How do you get a grip on a helix whose few greasy side chains sit among long, flexible, charged ones? That is the problem at this site on RelE from Campylobacter, where leucines share a face with arginines, lysines, a threonine and a glutamate. Our binder is a 66-residue minibinder that meets it with two helices. Every structure and binding outcome here comes from a prediction model, and none has been measured.

Here is the target: MYKIAIKRSADKQLDKISKCDLRAALKIRTFLKELEKVENPFATNNAEKMQGYDNRWRWRVGIHYRIIGLKQDEILTIEIIEISSREKAY

And here is the starting binder: GVLTMKEIEKLQDYLIDLYVIMFKEIRKNFSPEEAKKYQKDLSYVFENYVMDFIVDLKEEAREAEQ

Here is the predicted structure of the unmutated complex.
Amino acid sequence: MYKIAIKRSADKQLDKISKCDLRAALKIRTFLKELEKVENPFATNNAEKMQGYDNRWRWRVGIHYRIIGLKQDEILTIEIIEISSREKAY
Amino acid sequence: GVLTMKEIEKLQDYLIDLYVIMFKEIRKNFSPEEAKKYQKDLSYVFENYVMDFIVDLKEEAREAEQ
């Protein structure tokens, strides 16, 4: 239903994850393919609209990672802007 | 029958673990130049065939639950 576009900085973040946590990177890449096929990617049980933003969403992937994307309804696209660890506490 | 989401997630974990093992074994058994080539080929196969298979199974499971 929605196409997935990946911002260059998020793509670089995924490449870094591929080098240090290959298993997690593969789960993330598979999830991005899943997201393209689901009817409503914003209604999945791991999806959450980010408070304070109009169109920013996040998806939890595995225990340690999250994906942040912009919902662009005019072009039926989710732009992935961040792929990072959830355990950052600082 | 259609596999459950839980069964598919176990299969995904197994296939990912197998991929990681093969990725590492290529580095051990080939020269650095050959290893890069074979690891690229392995990644291509996994991303274009294995991942799609997993995703299709998950979509079938979601449809069966509706």

Each trial mutates the best binder so far, which I call the parent sequence.

We begin with D13E+F23W+E47Y, and predicted binding suffers. The longer E13 reaches the target's R23 as well as K27, W23 rests on target L22 as phenylalanine does, and Y47 adds packing against target R29 and K33. That sounds like a richer interface, so the contacts don't explain the loss. We keep the starting binder.

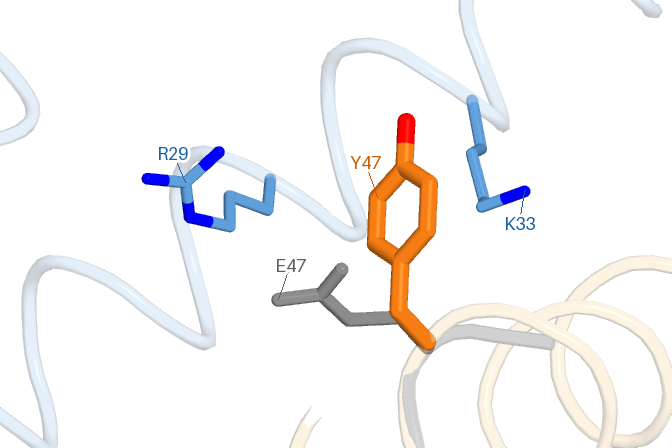
E47Y beside target R29 and K33, with the old side chain gray, the new one orange and target residues blue. The close-ups each come from a single predicted structure, whose polar contacts are dashed; some don't hold up in repeat predictions, and the text doesn't count them.

Next, the M51P variant is predicted to bind less tightly than the parent sequence. Proline touches the same target residues as methionine: L26, R29, T30 and K33. Nearby, binder E47 gains a salt bridge to target R29, but binder F46 leaves target L26. Proline lacks a backbone amide hydrogen, so I suspect it strains the second helix.

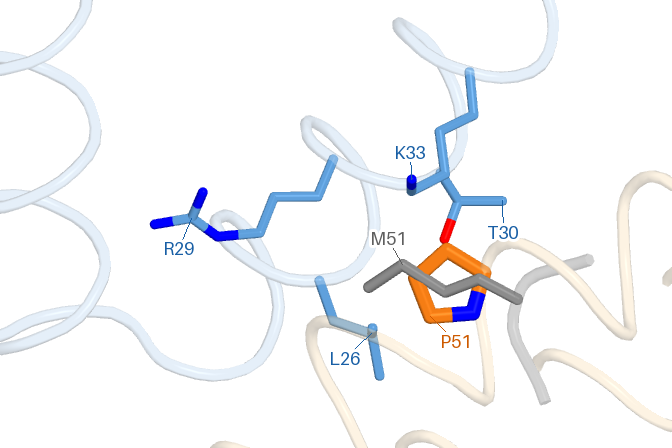
M51P among target L26, R29, T30 and K33.

The third trial, F46D+K58Y, is likely very detrimental to binding. In the parent sequence, F46 leans on target L26 and K58 pairs with target E34. The variant has no reliable placement on the target, so we have no new contacts to read. Putting a charge beside a leucine could be responsible, and so could removing the ion pair.

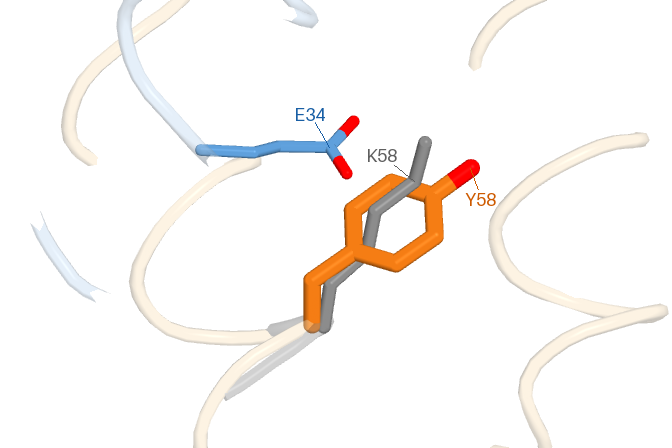
K58Y near target E34, with the variant overlaid on the earlier pose.

With F23H+M51A, the model has binding moving upward. H23 keeps the contact with target L22. A51 retains target T30 and K33 while giving up methionine's reach to L26 and R29, and binder E47 now forms a salt bridge with that arginine. Perhaps a small, helix-friendly alanine lets the surfaces settle together, though I can't separate the two mutations. Both carry forward.

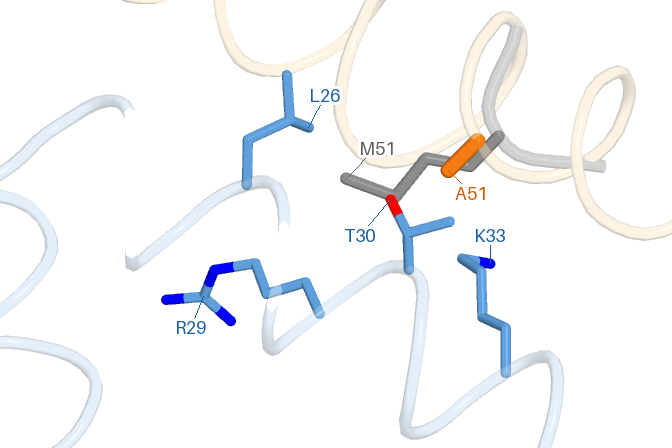
M51A with target L26, R29, T30 and K33.

For F46K+N48Y+R62A, my expectation from the model is much weaker binding. The parent sequence has F46 against target L26, N48 just grazing target K33, and R62 pairing with target E34 while lying against V38. The variant cannot be placed with confidence. Losing the aromatic ring or the arginine plausibly matters more than changing the marginal asparagine.

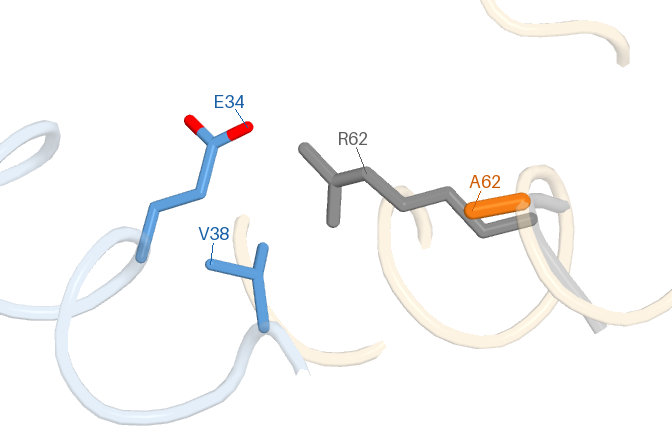
R62A near target E34 and V38, superimposed on the earlier pose.

As for I8V+D41E+E59Q, predicted binding improves. Binder positions 8 and 41 have no lasting contact with the target before or after. Position 59 brushes target K37 as glutamate, and K37 and V38 as glutamine. The contacts offer no real explanation, and an effect on the binder's own fold is only a possibility. All three mutations join the parent sequence.

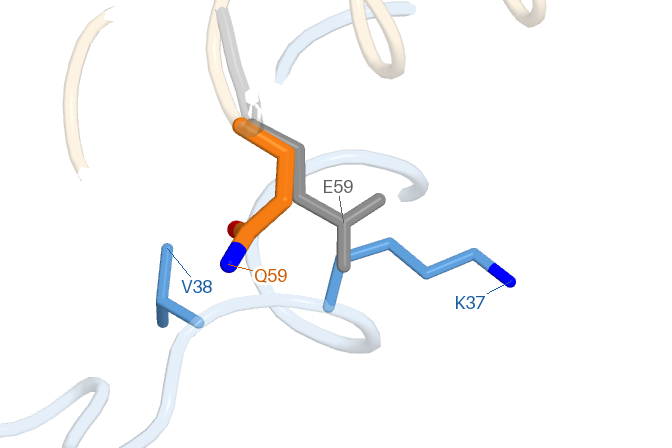
E59Q beside target K37 and V38.

The I16L variant is computed to bind more tightly than the parent sequence. Either side chain, on the first helix, nestles against target R23, L26 and K27, but with leucine present, binder D13 gains a salt bridge to target R23. Leucine branches farther from the backbone and generally suits a helix better, so I infer a more comfortable fit. We keep it.

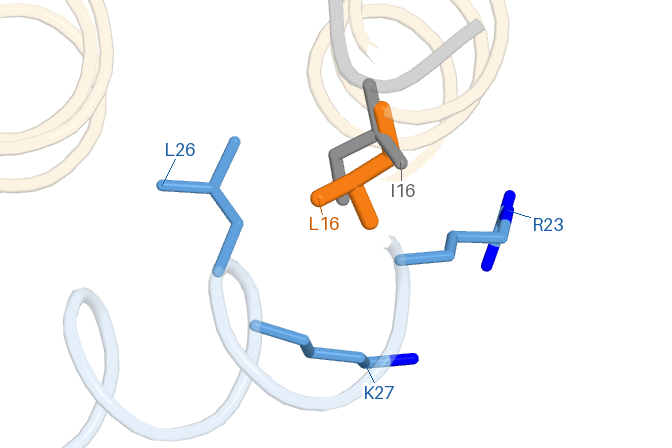
I16L against target R23, L26 and K27.

Now take Y19P+E47K+R62I, which is likely to harm binding severely. In the parent sequence, Y19 covers target L22 and L26, E47 pairs with target R29, and R62 pairs with target E34. No trustworthy pose emerges for the variant. We have several suspects: a proline within a helix, a lysine facing an arginine, and a missing salt bridge.

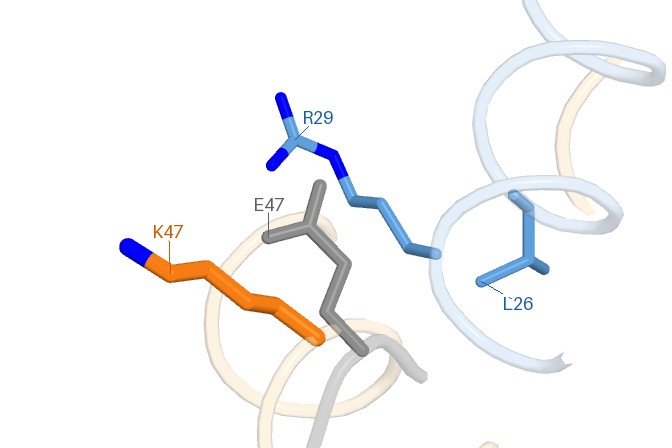
E47K near target L26 and R29, overlaid on the earlier pose.

After D13Y+V20I+R62H, modelled binding moves sharply downward. Binder D13 and V20 both engage target R23 beforehand, one by charge and the other by packing, while binder R62 holds target E34. Afterward, the model is unsure where the binder sits. Removing charged partners at both ends of the site seems a likelier cause than the modest enlargement at position 20.

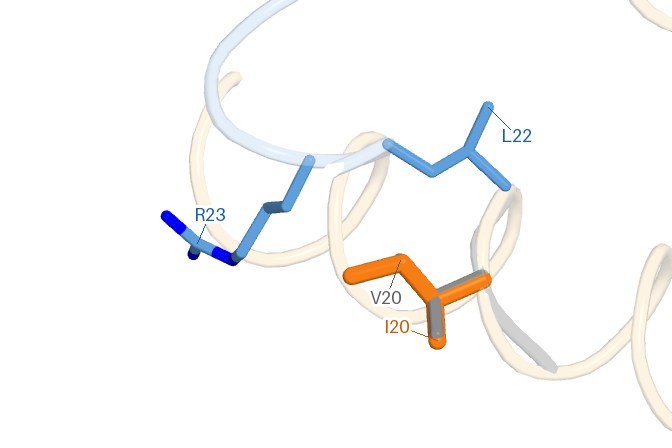
V20I near target L22 and R23, superimposed on the earlier pose.

Going by the model, I expect I54N to weaken binding greatly. Binder I54 rests on target T30, whereas asparagine turns to target E34 and makes a hydrogen bond. Binder A51 also leaves target T30, and binder D52 loses its salt bridge to target K33. It looks as though this nonpolar contact keeps the second helix aligned, and a new hydrogen bond doesn't compensate.

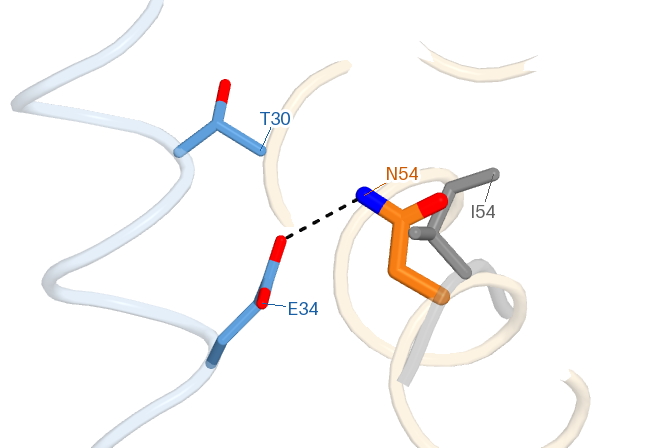
I54N with target T30 and E34, the old binder overlaid on the new pose.

When it comes to Q12K+L16V+Y19W, predicted binding suffers badly. Binder position 12 stays peripheral. The shorter V16 no longer reaches target K27, and W19 only skims target L26, where tyrosine covers both L22 and L26. The salt bridges from binder D52 and R62 disappear too. Poorer packing on the first helix may be unsettling the second.

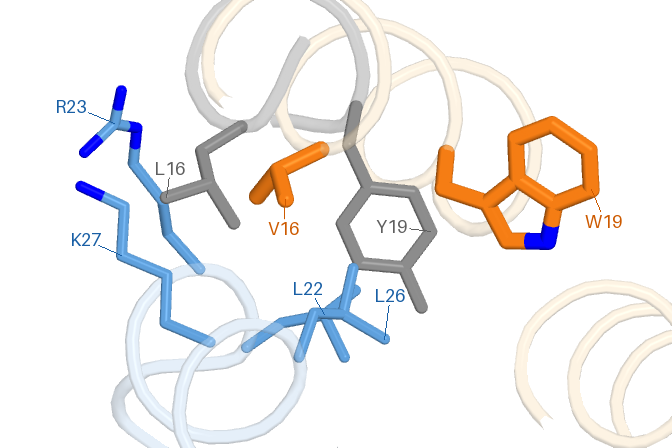
L16V and Y19W with target L22, R23, L26 and K27.

With Y19R alone, the complex is predicted to be far less tight than with the parent sequence. Tyrosine's ring lies across target L22 and L26, while arginine finds no stable partner, and the binder adopts a different pose. My reading is that these leucines need a nonpolar cover, and that another positive charge is unwelcome on so basic a surface.

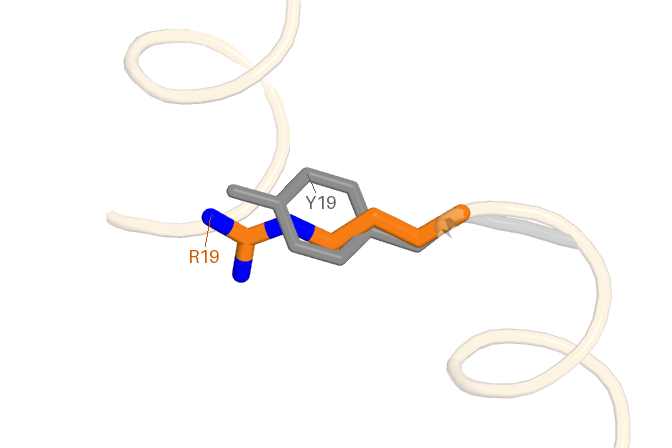
Y19R, with the old binder overlaid on the new pose and no target residue near enough to draw.

D13F+I54V+R62E is likely to be strongly detrimental to binding. It removes the binder's acid facing target R23, shortens the side chain on target T30, and puts a negative charge where arginine pairs with target E34. The model settles on no convincing arrangement. Charge repulsion is a reasonable suspicion, but this trial doesn't isolate it.

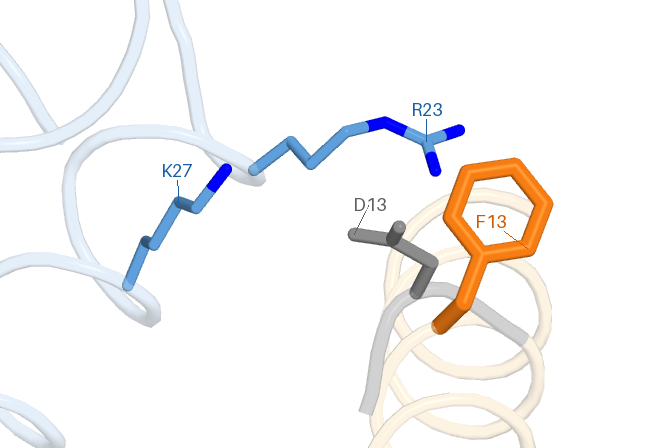
D13F near target R23 and K27.

According to the model, A51Q sends binding steeply downward. Alanine touches target T30 and K33. Glutamine adds packing on target L26 and R29, plus hydrogen bonds to T30 and the L26 backbone. But notice that binder I54 loses its hold on target T30. The larger side chain apparently makes its contacts at a neighbor's expense.

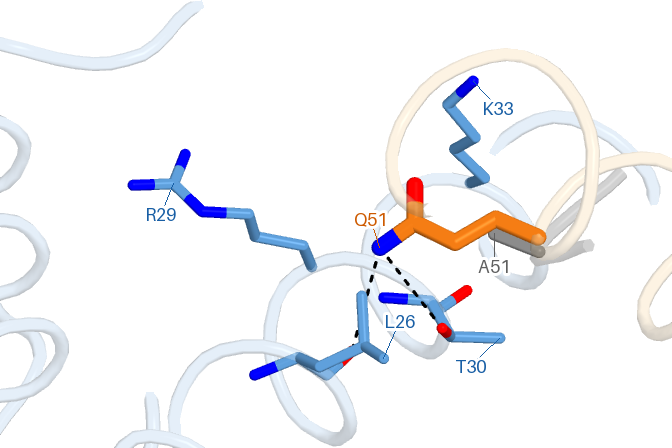
A51Q among target L26, R29, T30 and K33.

My forecast for D13S+Y19E+D52V, following the model, is greatly weakened binding. S13 still hydrogen-bonds to target R23, but the ion pair is gone. E19 keeps target L26 and loses L22, and V52 gives up the salt bridge with target K33 for a glancing touch on K37. Each mutation sacrifices something, so I can't apportion the blame.

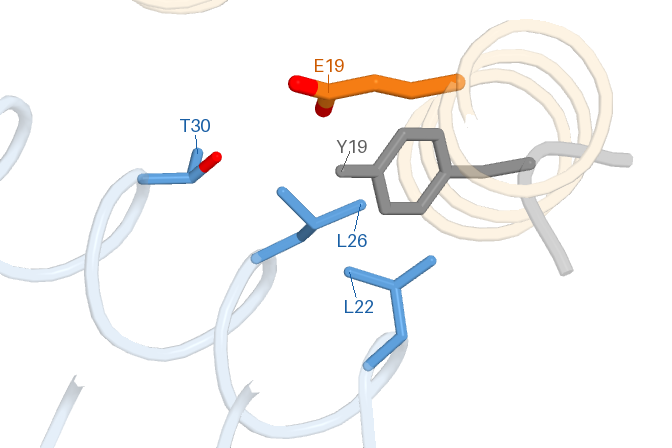
Y19E beside target L22, L26 and T30.

In the case of L16A+D52E, computed binding suffers heavily. Alanine keeps target R23 but falls short of L26 and K27, and the longer acid at position 52 switches from target K33 to K37. Binder F46 also comes away from target L26. Uncovering that leucine probably hurts, although the shifted salt bridge may contribute.

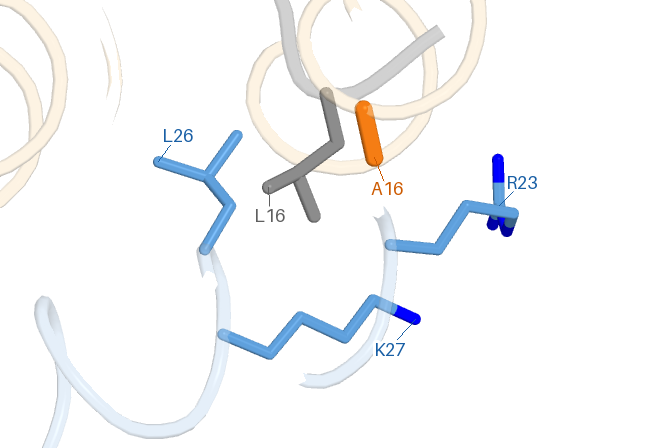
L16A with target R23, L26 and K27.

F46W+A51V+V55A is likely to cost a great deal of binding relative to the parent sequence. W46 stays on target L26 and adds a hydrogen bond to T30, and V51 keeps alanine's partners. However, A55 retains only target K37, losing K33 and E34, and binder E47 loses its salt bridge to target R29. Extra bulk in one place and too little in another may spoil the fit.

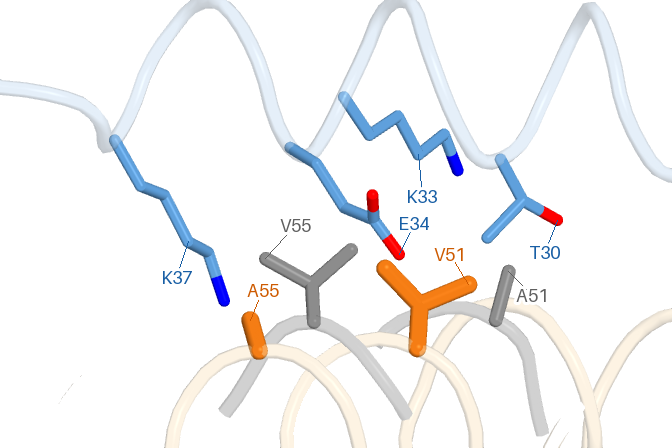
V55A and A51V with target T30, K33, E34 and K37.

So the best design is the one from the seventh trial, carrying I8V+I16L+F23H+D41E+M51A+E59Q. It is predicted to bind far better than the starting binder, and its interface is modelled with confidence.

Its sequence is: GVLTMKEVEKLQDYLLDLYVIMHKEIRKNFSPEEAKKYQKELSYVFENYVADFIVDLKQEAREAEQ

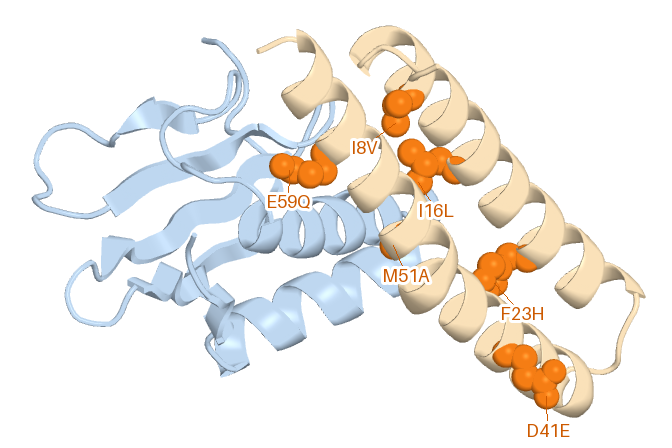
The final complex, with the target pale blue, the binder pale orange and side chains that differ from the start as orange spheres.

What does this target want, then? The predictions favor a well-fitted nonpolar cover for target L22 and L26, supplied by leucine at binder position 16, tyrosine at 19 and phenylalanine at 46, with histidine acceptable at 23. Along the second helix, they favor a small alanine at 51, isoleucine at 54 against target T30, and valine at 55 against target K33, E34 and K37. The evidence is cleanest at binder positions 16, 19, 51 and 54, where mutations come singly.

Around that center, the predictions favor complementary charges: binder D13 and D17 for target R23, binder E47 for target R29, binder D52 for target K33, and binder K58 and R62 for target E34. Those preferences rest on modelled contacts and combined mutations, so hold them more loosely. The predictions argue against proline in the contacting helices, charged or small polar replacements at binder positions 19, 46 and 54, bulk at 51, and stripping or reversing the surrounding charges. Above all, they favor a side chain that fits alongside its neighbors over one that simply touches more of the target.